Student: The target is the small subunit of a bacterial molybdopterin converting factor.

Target sequence: MIQISFFLYNVLADAVGARQIHKTVPEGTPLLEAIQKLASEYPGAFQTLLLPNGDLSNYLKVFVNGRLVGQPDSRKILRDGDAIMLFPAVSGG

Starting nanobody, numbered sequentially along the chain: QVQLQESGGGLVQAGGSLRLSCAASEHIPGLLLMGWFRQAPGKEREFVAAINADGSGTYYADSVKGRFTISRDNAKRTQYLQMSSLKPEDTAVYYCAAFVMTRVGGRTSIYVYWGQGTQVTVSS

Tutor: All structures and binding outcomes here come from computation rather than measurement.

Student: Should Y to F at position 59 be considered a gain-of-binding change?

Tutor: No, it is predicted to lose a great deal of binding. Y59, in the binder's CDR2, rests against target F63 and L68, while the mutant has no reliable pose. Only a hydroxyl is removed, so a polar tip may matter, though the contacts do not show why.

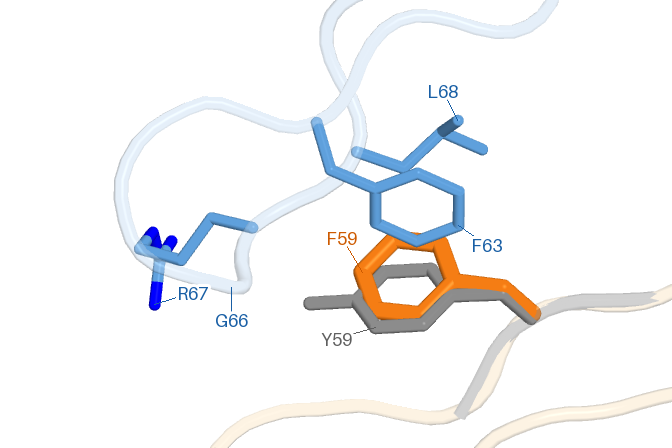
Y to F at position 59 on the parent's pose, near target F63, G66, R67 and L68, with the old side chain gray, the new one orange and target residues blue. Each close-up shows one of several predicted models, with close polar atoms joined by dashes; the text counts only contacts that most of the models share.

Student: Could R to Y at position 107 cost the binder some of its grip?

Tutor: Yes, the predicted grip loosens. R107 in CDR3 lies against target H22, and with tyrosine the placement becomes uncertain. A rigid ring may be a poor substitute for the long, flexible arginine.

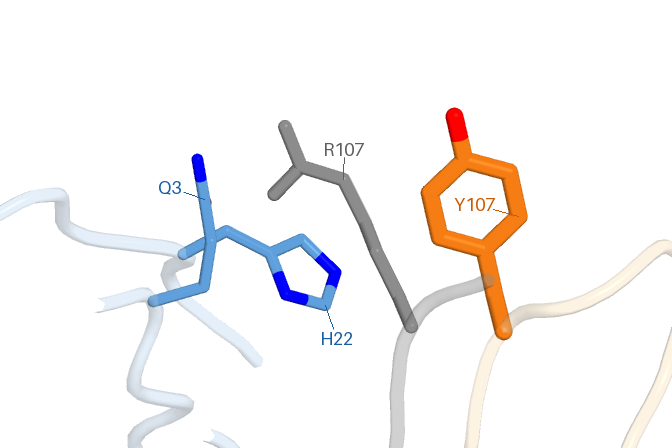
R to Y at position 107 on the parent's pose, near target Q3 and H22.

Student: Would S to G at position 56, T to A at 108 and S to T at 109 likely compromise the hold?

Tutor: Unlikely; the modelled hold tightens, and this mutant becomes the parent sequence. Position 56 in CDR2 gives up a hydrogen bond to target R67. In CDR3, A108 trades a hydrogen bond to the target's G81 backbone for packing against target F7, while binder R103 takes over bonding to G81. Position 109 still only grazes F7. That exchange may help, but no single change can claim the credit.

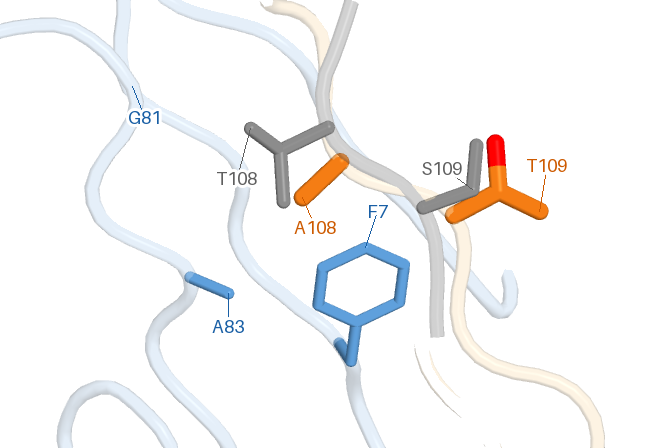
T to A at position 108 and S to T at 109, near target F7, G81 and A83.

Student: Any binding penalty from A to I at position 108 with V to W at 112?

Tutor: Yes, a heavy predicted penalty. In the parent, A108 sits against target F7, and V112, also in CDR3, brushes target Y9. The mutant finds no dependable pose. Both side chains grow, so crowding is plausible at either position.

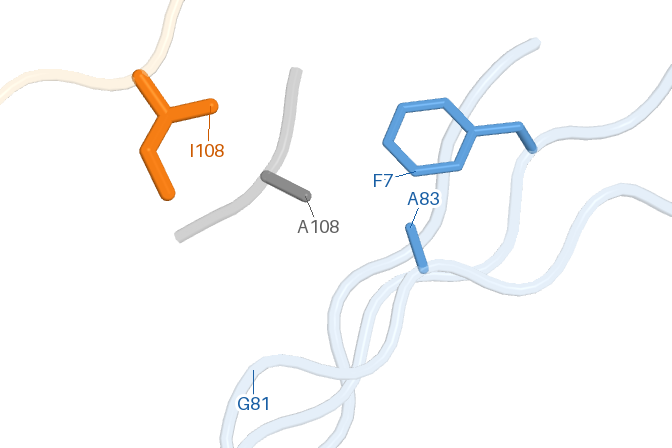
A to I at position 108 on the parent's pose, near target F7, G81 and A83.

Student: Do D to E at position 54, A to W at 108 and T to G at 109 add up to a gain of binding?

Tutor: No, predicted binding falls sharply, with no trustworthy pose. The parent's D54 in CDR2 forms a salt bridge with target R67, while A108 and, faintly, T109 touch target F7. Glutamate keeps the charge but alters its reach, tryptophan needs far more room, and glycine may slacken the loop. Any of these could be responsible.

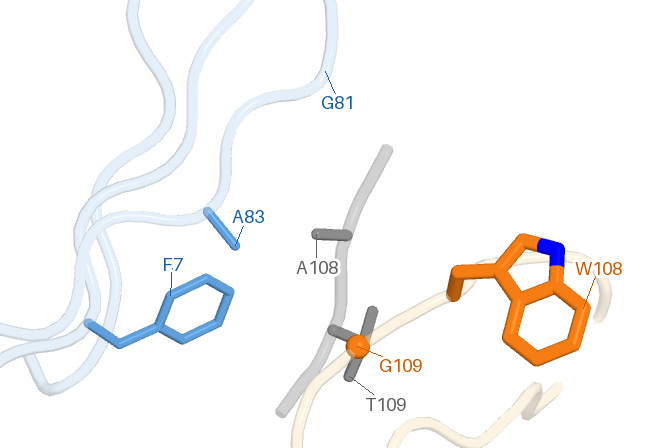
A to W at position 108 and T to G at 109 on the parent's pose, near target F7, G81 and A83.

Student: Could L to N at position 33, R to G at 103 and G to D at 106 weaken the grip?

Tutor: Yes, the computed grip is far looser, and the binder sits differently. Position 33 in CDR1 leaves target F63 and G66 for F87. In CDR3, position 103 loses its hydrogen bond to target G81, and 106 drifts from the edge of G81 to the edge of target N58. Losing a hydrophobic contact and a polar anchor together may release the original pose.

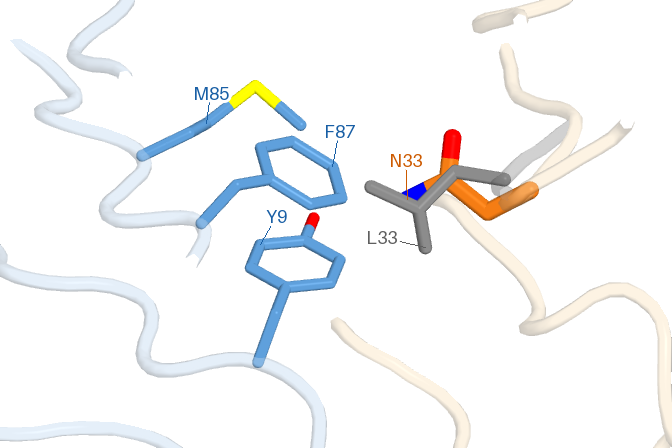
L to N at position 33, with the old binder laid onto the new pose, near target Y9, M85 and F87.

Student: Would L to I at position 32 likely compromise the hold?

Tutor: Unlikely; the predicted hold stays about the same, and the parent sequence is kept. L32 in CDR1 leans on target N65 and G66, whereas isoleucine just brushes G66, and binder L33 loses its own G66 contact. These contacts seem to contribute little.

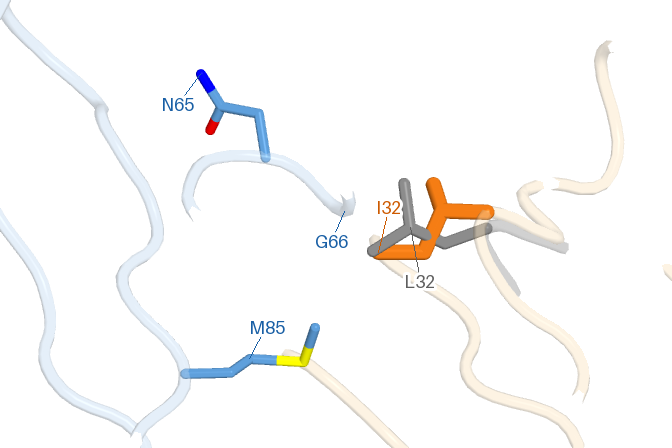
L to I at position 32, near target N65, G66 and M85.

Student: Any penalty from N to W at position 52, R to I at 103 and T to V at 109?

Tutor: Yes, a large one in the predictions, which settle on no clear pose. N52 in CDR2 hydrogen-bonds to target R67 and the G66 backbone, R103 bonds to target G81, and T109 grazes target F7. Bulky tryptophan is unlikely to reproduce asparagine's bonds, and isoleucine's side chain cannot form any.

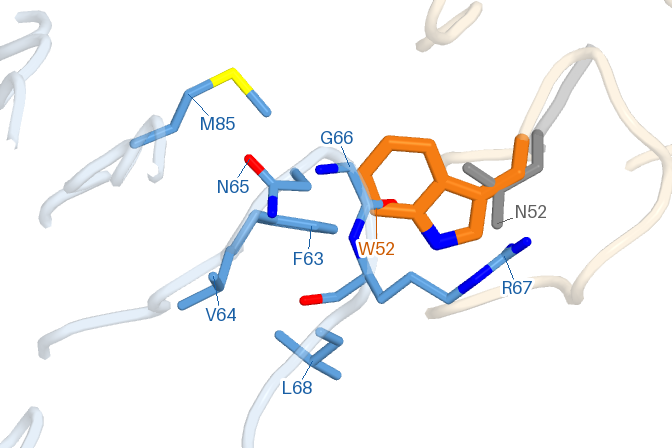
N to W at position 52 on the parent's pose, near target F63, G66, R67 and L68.

Student: Is L to F at position 33 with N to F at 52 a gain-of-binding mutant?

Tutor: No, it is expected to lose much of its binding, and its placement is unresolved. Two rings now compete for the space near target G66, where L33 fits against target F63 and N52 makes its hydrogen bonds. Crowding, the missing polar group or both may explain it.

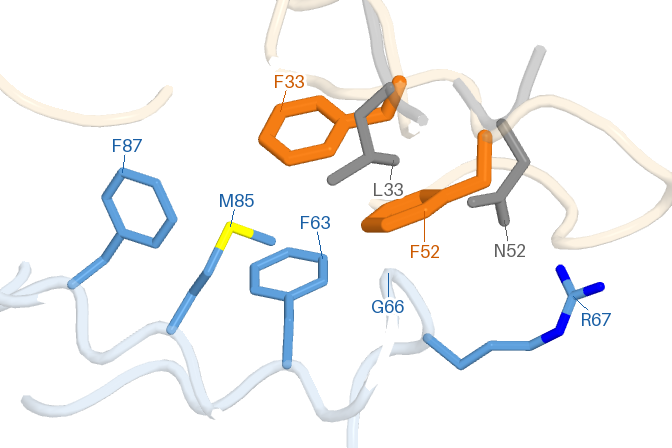
L to F at position 33 and N to F at 52 on the parent's pose, near target F63, G66 and R67.

Student: Could L to G at position 33 and N to K at 52 cost some grip?

Tutor: Yes, the predicted grip loosens greatly, leaving no convincing pose. Glycine removes the side chain that covers target F63. Lysine puts a positive charge where asparagine bonds to target R67, which would probably repel it.

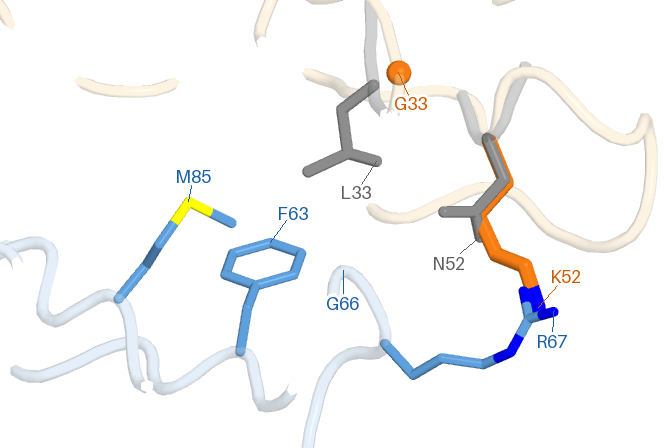
L to G at position 33 and N to K at 52 on the parent's pose, near target F63, G66, R67 and M85.

Student: Would R to L at position 103, A to W at 108 and I to Y at 110 likely compromise the hold?

Tutor: Yes, severely, according to the prediction, which cannot place the binder with confidence. Leucine cannot replace R103's hydrogen bond to target G81. A108 and I110 in CDR3 both meet target F7, with I110 also reaching M85, and two large rings may not fit against those strands.

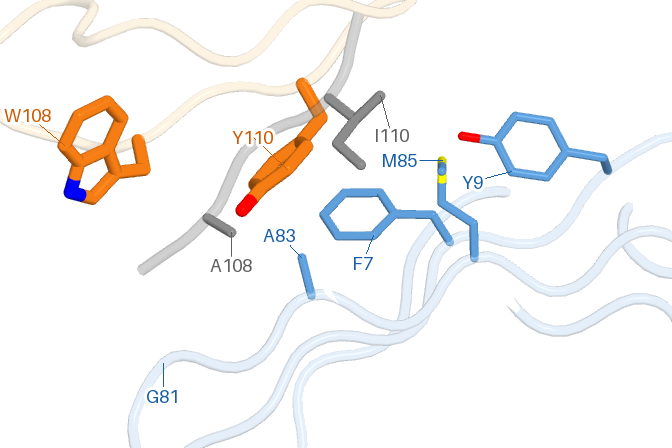
A to W at position 108 and I to Y at 110 on the parent's pose, near target F7, Y9, A83 and M85.

Student: Any binding penalty from G to A at position 57?

Tutor: Yes, a predicted penalty. G57 in CDR2 skims target R67, while alanine makes no steady contact, although binder F99 gains one with target M85. The contacts explain little; perhaps the loop needs glycine's backbone freedom.

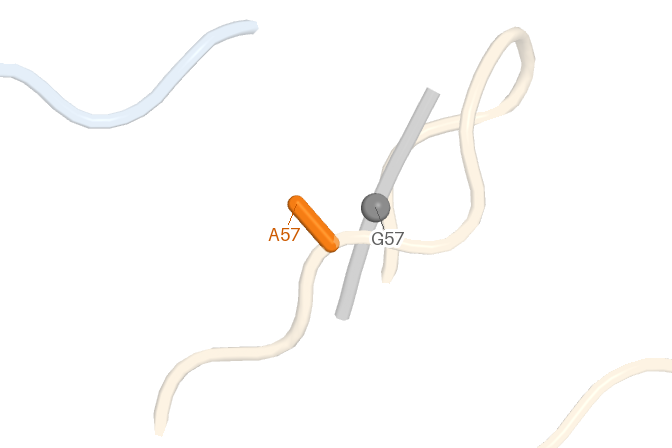
G to A at position 57, with no target residue close enough to be drawn.

Student: Should L to M at position 33 count as a gain-of-binding change?

Tutor: No, it loses binding in the prediction. Methionine meets target F63 and G66 just as leucine does. Elsewhere, binder A108 picks up target A83, and binder E46 loses target V90. This gives no clear cause, though leucine's branched shape may fit better.

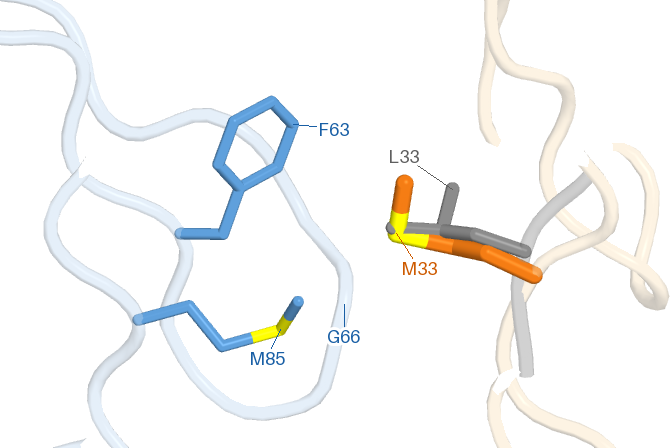
L to M at position 33, near target F63, G66 and M85.

Student: Could L to Y at position 33 and F to R at 99 loosen the grip?

Tutor: Yes, the modelled grip weakens drastically, and no pose is reliable. F99 in CDR3 nestles against target Y9 and F87, so arginine brings a charge onto an aromatic patch. Tyrosine may also be too large for L33's place beside target F63.

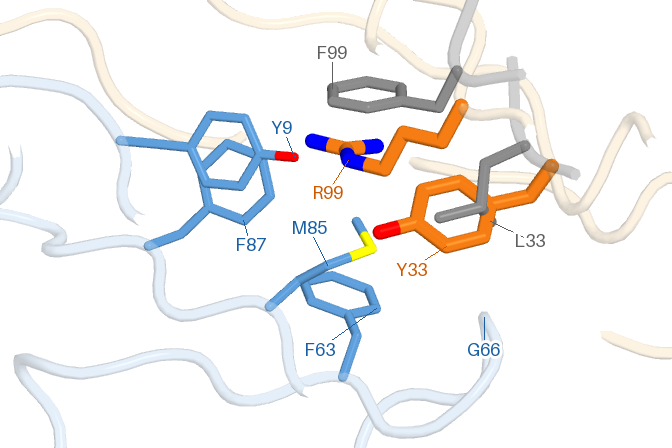
L to Y at position 33 and F to R at 99, near target Y9, F63, M85 and F87.

Student: Would V to D at position 112 likely compromise the hold?

Tutor: Unlikely; the hold is predicted to tighten, and this mutant becomes the parent sequence. Valine only brushes target Y9, but aspartate presses against it and forms a salt bridge with target R19. Binder R45, F47 and F99 also gain contacts with target N10, K61 and M85 respectively, while L33 loses G66. This change stands alone, and the new charge pair is a plausible reason for its benefit.

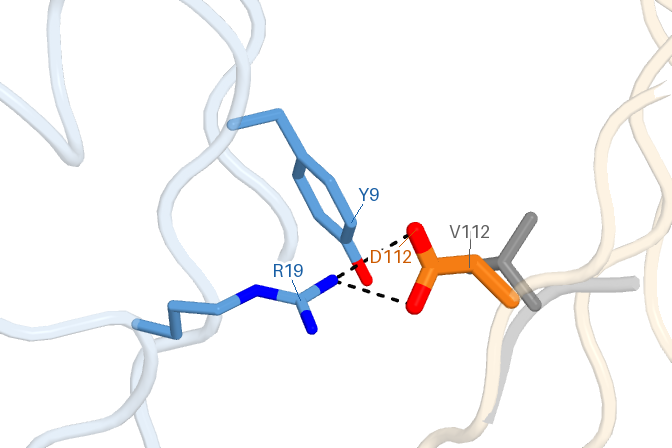
V to D at position 112, near target Y9 and R19.

Student: Any penalty from A to K at position 50, Y to F at 59 and D to N at 112?

Tutor: Yes, a steep predicted penalty, with no credible pose. Lysine brings length and charge where A50 in CDR2 grazes target F63, and asparagine removes the charge that pairs with target R19. Phenylalanine at 59, beside target F63 and L68, is already costly alone in the starting design.

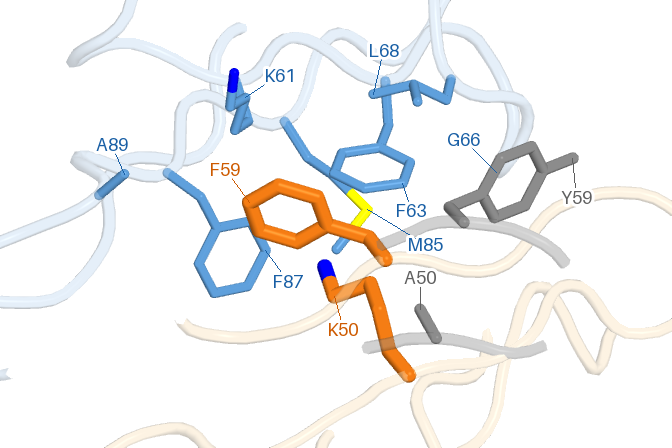
A to K at position 50 and Y to F at 59 on the parent's pose, near target K61, F63 and L68.

Student: Is N to E at position 52 with Y to E at 59 a gain-of-binding mutant?

Tutor: Yes, it gains predicted binding and becomes the parent sequence. Position 52 exchanges its hydrogen bonds to target G66 and R67 for a salt bridge with R67 and a hydrogen bond to the L68 backbone. Position 59 leaves target F63, keeps L68 and forms a salt bridge with target K61. Binder L33 and F37 gain contacts with target M85 and N10, while binder L32 and F47 lose N65 and F63, and binder E44 comes near the like-charged target D14. Matching two positive charges probably outweighs these costs, though the glutamates' shares cannot be separated.

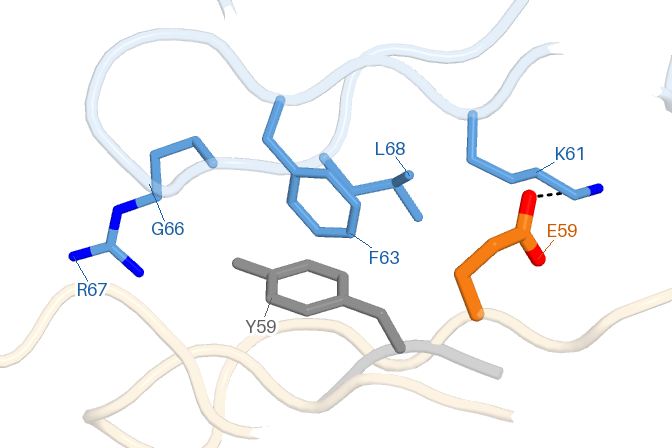
Y to E at position 59, near target K61, F63, R67 and L68.

Student: Which design comes out best overall?

Tutor: That last mutant, with a confidently modelled interface and far better predicted binding than the start. It carries E52, G56, E59, A108, T109 and D112.

Final sequence: QVQLQESGGGLVQAGGSLRLSCAASEHIPGLLLMGWFRQAPGKEREFVAAIEADGGGTEYADSVKGRFTISRDNAKRTQYLQMSSLKPEDTAVYYCAAFVMTRVGGRATIYDYWGQGTQVTVSS

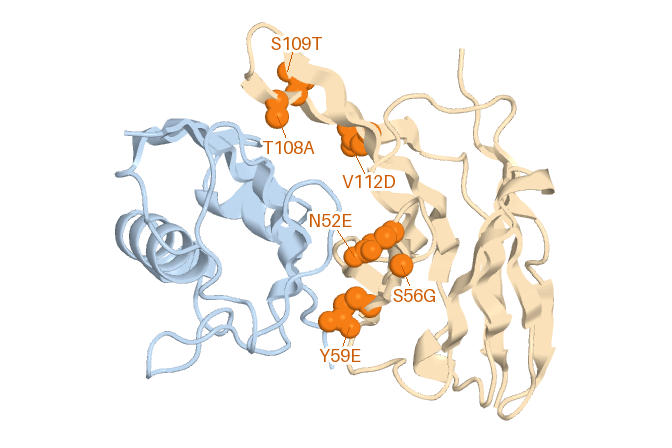
The final complex, with the target pale blue, the binder pale orange and side chains that differ from the start as orange spheres.

Student: So what does this target want from a binder?

Tutor: The predictions favor hydrophobic side chains of the right size over the target's strands: leucine at binder position 33 against F63 and M85, phenylalanine at 99 against Y9, M85 and F87, and compact A108 and I110 against F7. The binder's framework residues F37 and F47 help cover target F87.

Around that patch, they favor acids facing the target's positive charges, with E52 and D54 at R67 and E59 at K61. Aspartate at 112 also helps, although its salt bridge to target R19 is not evident in the final model. They favor keeping binder G57, along with R103 for hydrogen bonds to target N65 and G81, and R107 against target H22.

They disfavor phenylalanine at 59, tyrosine at 107, alanine at 57 and methionine at 33, each costly alone. Bulky side chains at 33, 52, 108 or 110, and positive charges at 50, 52 or 99, also look worth avoiding, though that evidence comes only from combined changes.